Interviewer: The starting design is a 73-residue minibinder against a type II toxin-antitoxin system RelE/ParE family toxin from Brevundimonas.

The target sequence is: MAVLIVVAQTAAFTAQARAEGMTEAEITTAINIIAANPTGGVSLGGGLYKVRVPREGSGKSGGYRVVTLYVSDNAPVVLLAVLSKSNAANFTPRALAAMKDVAKTLKSGMRP

The binder starts as: DPVVAAEVRAVRALLRRIARALNVSRKNRRRRKRNLNFVASIIRDPALSKLFLPGFRVYVVAQPARRGDLDDD

Backbone model:
Amino acid sequence: MAVLIVVAQTAAFTAQARAEGMTEAEITTAINIIAANPTGGVSLGGGLYKVRVPREGSGKSGGYRVVTLYVSDNAPVVLLAVLSKSNAANFTPRALAAMKDVAKTLKSGMRP
Amino acid sequence: DPVVAAEVRAVRALLRRIARALNVSRKNRRRRKRNLNFVASIIRDPALSKLFLPGFRVYVVAQPARRGDLDDD
Repeated sequence: MAVLIVVAQTAAFTAQARAEGMTEAEITTAINIIAANPTGGVSLGGGLYKVRVPREGSGKSGGYRVVTLYVSDNAPVVLLAVLSKSNAANFTPRALAAMKDVAKTLKSGMRP
Repeated sequence: DPVVAAEVRAVRALLRRIARALNVSRKNRRRRKRNLNFVASIIRDPALSKLFLPGFRVYVVAQPARRGDLDDD
């Protein structure tokens, strides 16, 4: 038996993935990692998780960081942001605050 | 309107993918309905559509069922 996990990309994630040069294969890997364990990353609160994703040609420590929103299996997992470790910047406090605001809007759309 | 038509095609493609992925499990029917309601909200609600369009991408991933996920007809 199989169950469905739906993953949706925000426009911000799409733009950031393009800027990072993240390949379709790498995006597929990220989706499979996230779908297999939606709560498996580092919790940032409010249903936000930071998930490490391998980057081709880099070791595990040189991969991507993806921020997701996961509330329950009754809503899509939403990809909010991505940053490579080679860019060196962690998500700034301003970026995290903005992602929390986006998550609030998304959660209002997920209400039954 | 070509933008609206593209969004309708994307929603239809998602529905076909969900139907194929969930064809064998009735437990996924409630999840499918709730997920499809969220996708429909993206089109109807300007606050949501701003976050996803342009470049809306949706993926459907089948995962092994957990023990509590067995079909309950």

How does it sit?

Designer: Its strand pairs with the target's backbone from Val3 to Gln9. Its first two helices lie near the target's Leu4 and Pro76, and its third reaches the target helix bearing Leu106. Every structure and outcome here is computed, with no experimental confirmation.

Interviewer: How does the leucine 22 to isoleucine variant fare against the starting design?

Designer: It is predicted to fare about equally. The binder's first helix still touches the target's Leu4 and now reaches Ala2, apparently for little gain. The parent stays as it is.

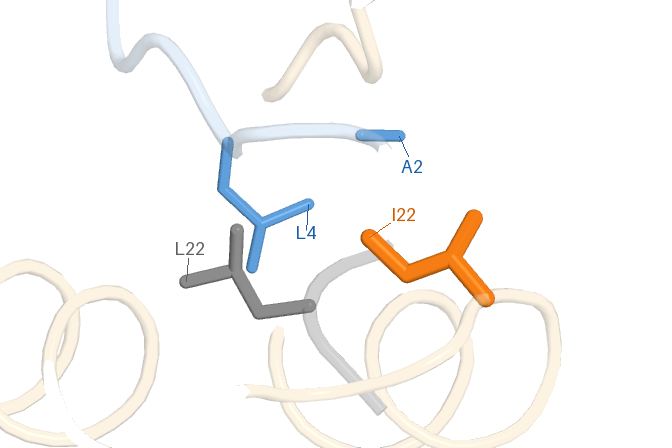
Leucine 22 to isoleucine near the target's Ala2 and Leu4, with the old binder laid onto the new pose, the old side chain gray, the new one orange and target residues blue. Throughout, dashed lines are the polar contacts of just the one model drawn; a bond that most other predictions lack is treated as absent in the text.

Interviewer: Does leucine 22 to phenylalanine, with tyrosine 59 to aspartate, impair binding?

Designer: No, it improves predicted binding, and this becomes the parent. The larger Phe22 spans the target's Leu4 and Val6, plausibly covering more hydrophobic surface. On the binder's strand, Asp59 keeps the backbone bond to the target's Val7 but loses tyrosine's hydrogen bond to Gln9. Neither change can take the credit alone.

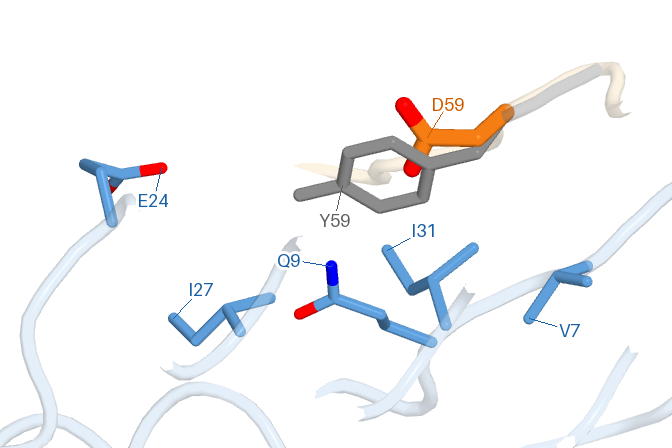
Tyrosine 59 to aspartate near the target's Val7, Gln9 and Ile31.

Interviewer: Explain what aspartate 59 to phenylalanine does.

Designer: It impairs predicted binding, so aspartate stays. The ring adds contact with the target's Gln9 while keeping those with Val7 and Ile31. The contacts don't explain the loss.

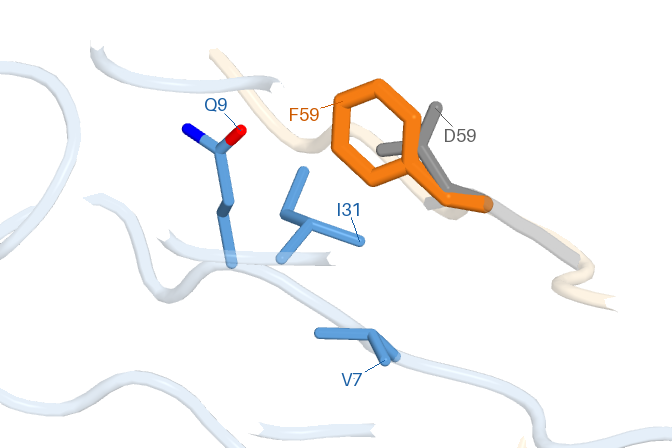
Aspartate 59 to phenylalanine beside the target's Val7, Gln9 and Ile31.

Interviewer: Is leucine 51 to proline bad news?

Designer: Yes, very bad news in the prediction, and it is dropped. Leu51, in the binder's third helix, rests against the target's Val102, Thr105 and Leu106. Proline keeps a backbone bond to the target's Ala11, but of that helical patch it reaches only Val102. It probably both shrinks the hydrophobic contact and strains the binder's helix.

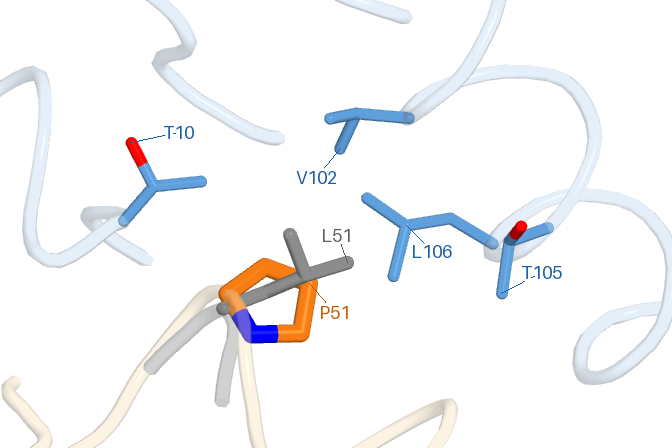
Leucine 51 to proline facing the target's Val102, Thr105 and Leu106.

Interviewer: In which direction does aspartate 45 to asparagine, with alanine 62 to glutamine, push binding?

Designer: Upward, as modelled, and both are carried forward. Binder position 45 is in a loop and has no lasting target contact either way. On the strand, Gln62 lies against the target's Ala2, which alanine only grazes. The binder's Arg31 also gains a hydrogen bond to the target's Leu4 backbone. That end may be better seated, though the two changes can't be separated.

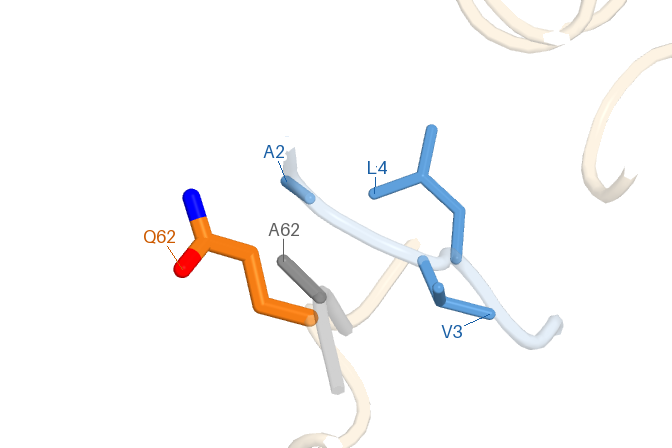
Alanine 62 to glutamine beside the target's Ala2, Val3 and Leu4.

Interviewer: How does asparagine 37 to arginine, with glutamine 62 to alanine, compare with the parent?

Designer: It is predicted to fare worse, and the parent stands. Arg37, in the second helix, only brushes the target's Pro112. Ala62 gives up the firmer contact with the target's Ala2, and the binder's Arg31 loses its bonds to the target backbone at Leu4 and Asp73. This fits a useful role for Gln62 without isolating it.

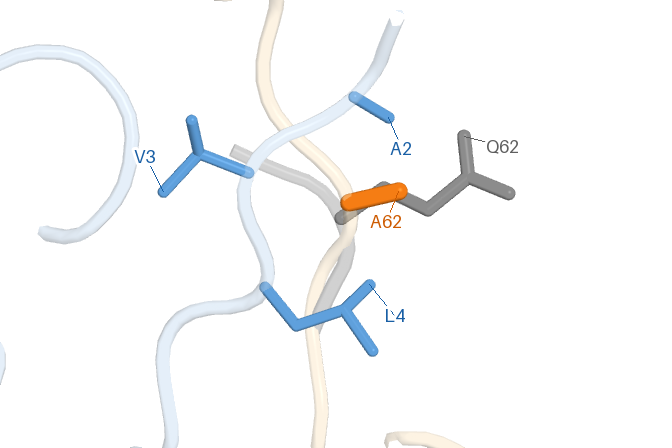
Glutamine 62 to alanine near the target's Ala2, Val3 and Leu4.

Interviewer: Does asparagine 35 to phenylalanine, with arginine 57 to valine, impair binding?

Designer: Yes, predicted binding is impaired, so neither is kept. Phe35, in the second helix, still touches the target's Val6 and Pro76 but loses asparagine's hydrogen bond to the Asn74 backbone. Val57 preserves strand pairing with the target's Gln9 but cannot form arginine's salt bridge to Glu24. Either polar loss could matter.

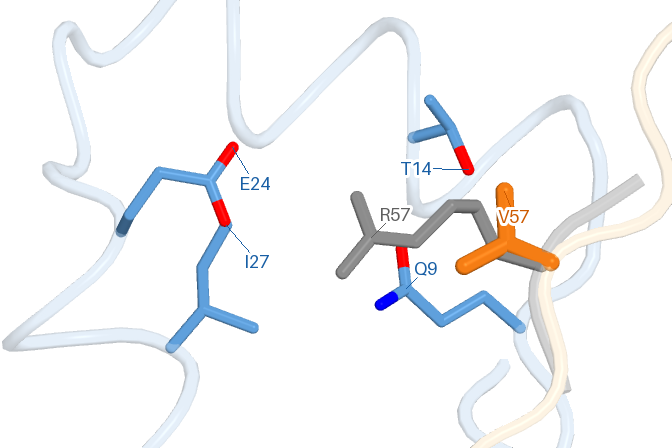
Arginine 57 to valine near the target's Gln9, Thr14 and Glu24.

Interviewer: What does phenylalanine 22 to asparagine, with phenylalanine 52 to serine, do?

Designer: It severely impairs predicted binding and is discarded. The variant has no reliable placement on the target. In the parent, Phe22 covers the target's Leu4, Ile5 and Val6, while Phe52, in the third helix, nestles among Ala8, Gln9, Thr10, Val78 and Leu106. Small polar side chains probably leave those surfaces uncovered, though each change's share is unknown.

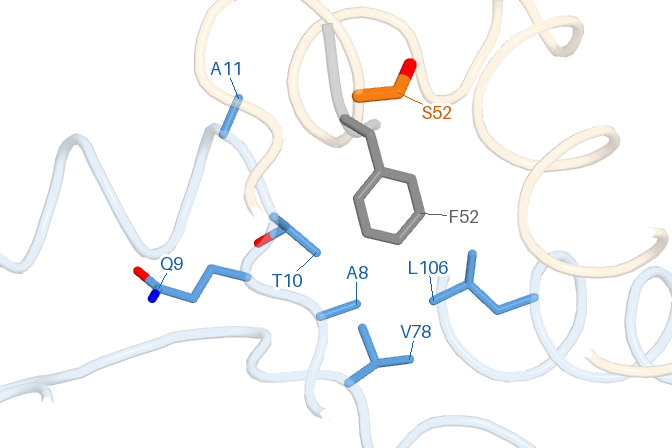
Phenylalanine 52 to serine among the target's Ala8, Thr10, Val78 and Leu106.

Interviewer: Is serine 25 to valine, with arginine 57 to serine, bad news?

Designer: Yes, the predicted loss is large, and the parent stays. In its loop, Val25 trades contact with the target's Met1 for Ala2 and Leu4, while the binder's nearby Asn28 loses its hydrogen bonds to their backbone. Ser57, like valine there, loses the salt bridge to the target's Glu24. Both disruptions are plausible causes.

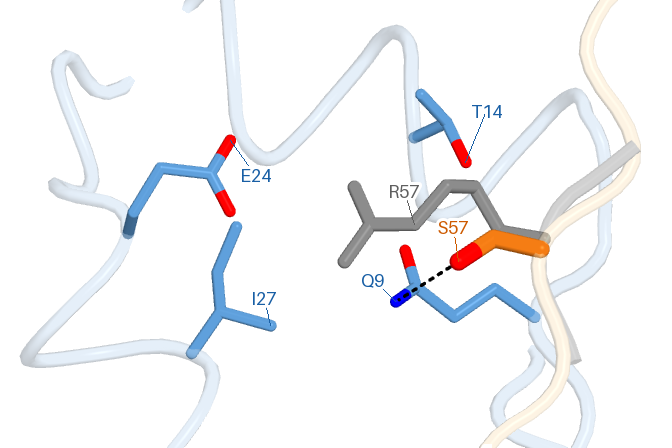
Arginine 57 to serine near the target's Gln9, Thr14 and Glu24.

Interviewer: Which way does valine 58 to leucine push binding?

Designer: Downward in the prediction, so valine remains. This strand position shifts its contact from the target's Ala8 to Val6, and the binder's Phe52 also loses touch with Ala8. I infer that compact, strand-favoring valine fits better beside that ring.

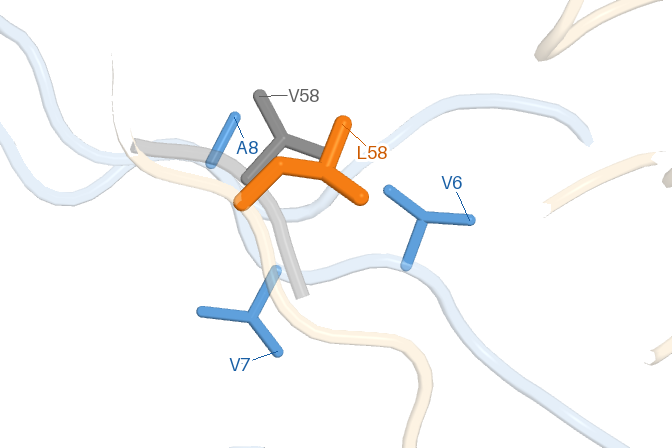
Valine 58 to leucine alongside the target's Val6, Val7 and Ala8.

Interviewer: How does phenylalanine 52 to tryptophan, with aspartate 72 to serine, fare?

Designer: Far worse, by the prediction, and it is set aside. No trustworthy pose emerges. The binder's Asp72 sits in the tail without a stable target contact, so I suspect tryptophan is too bulky for the site by the target's Val78 and Leu106. The paired change leaves that unproven.

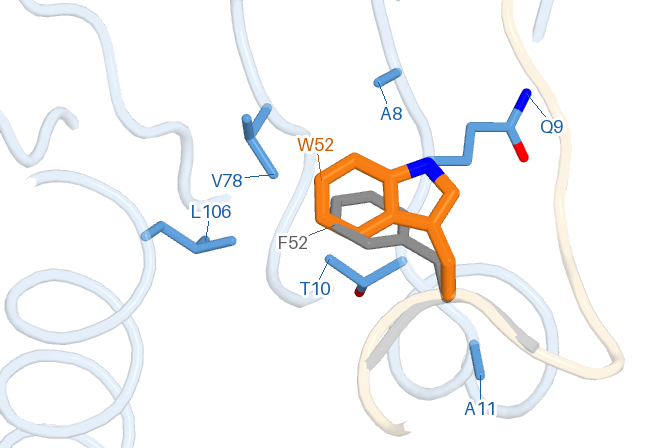
Phenylalanine 52 to tryptophan among the target's Ala8, Thr10, Val78 and Leu106.

Interviewer: Does aspartate 59 to serine impair binding?

Designer: Yes, modelled binding weakens, and aspartate stays. Serine keeps the backbone bond to the target's Val7 and adds contact with Ile31. Aspartate thus outranks both a smaller and a larger residue. Its charge may matter, but no contact shows why.

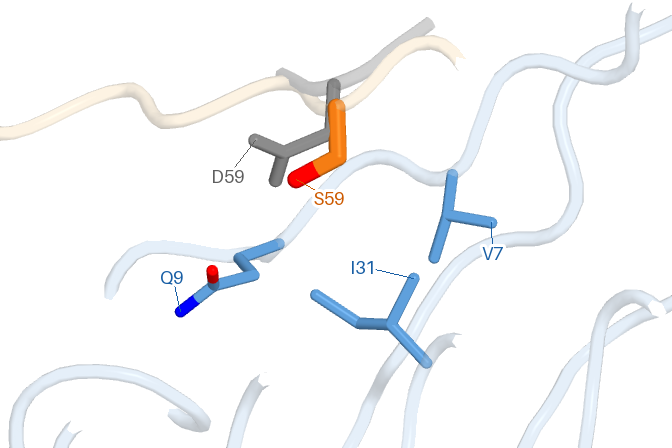
Aspartate 59 to serine beside the target's Val7, Gln9 and Ile31.

Interviewer: Explain what proline 54 to arginine does.

Designer: It enhances predicted binding, giving a new parent. Proline, in the loop before the binder's strand, only skims the target's Ala11, and arginine has no consistent target contact. Removing proline might relax the loop, but the contacts offer no explanation.

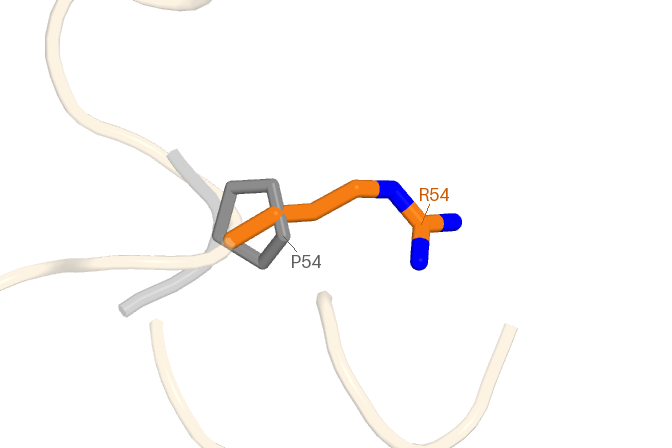
Proline 54 to arginine, with no target residue close enough to be drawn.

Interviewer: Is asparagine 28 to leucine bad news?

Designer: Yes, the prediction is far worse, with no dependable pose, so asparagine stays. From the binder's second helix, Asn28 hydrogen-bonds to the target backbone at Ala2 and Leu4. Leucine's side chain cannot do that, which suggests this spot needs a polar partner despite its hydrophobic surroundings.

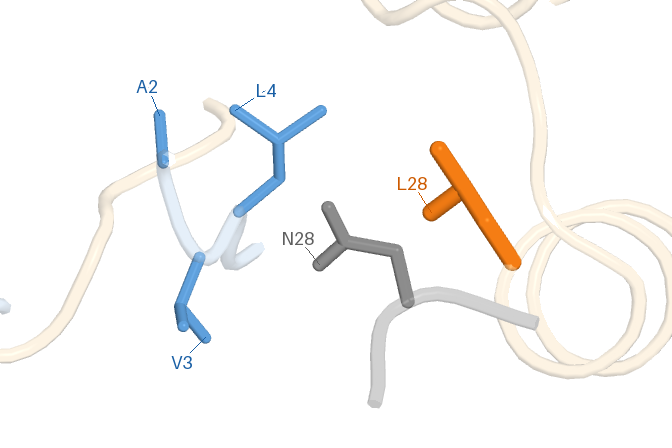
Asparagine 28 to leucine near the target's Ala2, Val3 and Leu4, with the variant laid onto the earlier design's pose.

Interviewer: In which direction does arginine 34 to valine, with valine 58 to tryptophan, push binding?

Designer: Sharply downward, as computed, and neither is kept. The variant's position on the target is uncertain. In the parent, Arg34 in the second helix leans on the target's Asn74, and Val58 on Ala8. Crowding by tryptophan would fit the leucine result at 58, but losing arginine may contribute too.

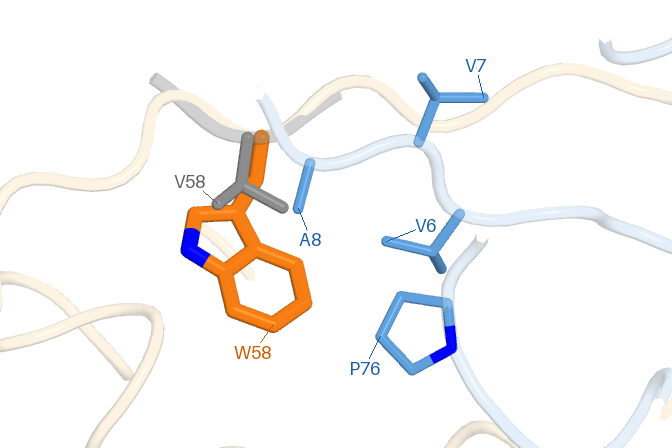
Valine 58 to tryptophan near the target's Val6, Ala8 and Pro76.

Interviewer: How does valine 61 to glutamate fare?

Designer: It is predicted to fare far worse, with no convincing pose, and is dropped. The binder's Val61 pairs with the target's Ile5 backbone and presses against Ile31. A charge on that hydrophobic surface is probably costly and may unsettle the strand pairing.

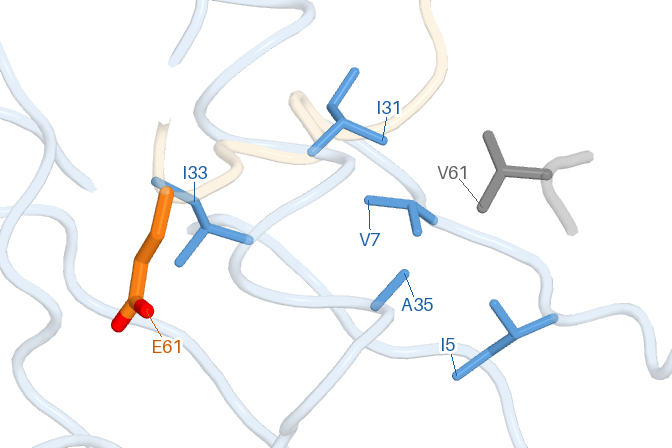
Valine 61 to glutamate near the target's Ile5, Val7 and Ile31, with the variant laid onto the earlier design's pose.

Interviewer: Which design comes out best overall?

Designer: The one combining leucine 22 to phenylalanine, aspartate 45 to asparagine, proline 54 to arginine, tyrosine 59 to aspartate and alanine 62 to glutamine. It is predicted to bind far better than the start, with a confidently modelled interface.

Its sequence is: DPVVAAEVRAVRALLRRIARAFNVSRKNRRRRKRNLNFVASIIRNPALSKLFLRGFRVDVVQQPARRGDLDDD

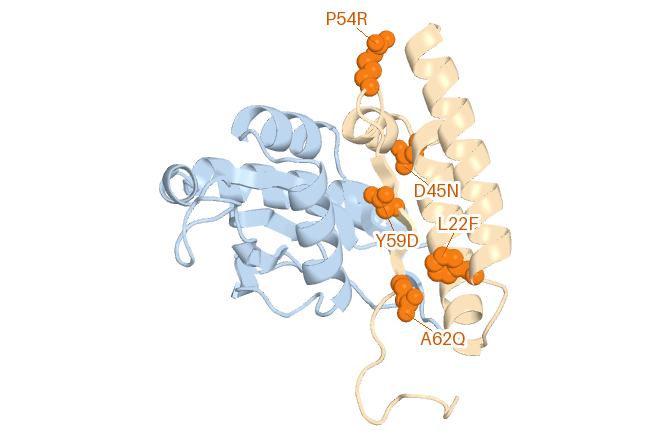
The whole final complex, with the target pale blue, the binder pale orange and side chains that differ from the start as orange spheres.

Interviewer: What does this target want from a binder?

Designer: The predictions favor a strand paired along the target's Val3 to Gln9, with compact hydrophobic residues at binder positions 58 and 61, and aspartate over serine or phenylalanine at 59. They favor Leu51 against the target's helix and Asn28 bonding to its backbone.

From paired changes, and so less certainly, they favor Phe22 over the target's Leu4 and Val6, Phe52 by its Val78 and Leu106, Arg57 reaching its Glu24, and Gln62 beside its Ala2. Arginine is preferred to proline at binder position 54, for unclear reasons.

They disfavor proline at 51, a negative charge at 61, extra bulk at 58 and probably 52, and trading the polar anchor at 28 for a hydrophobic side chain.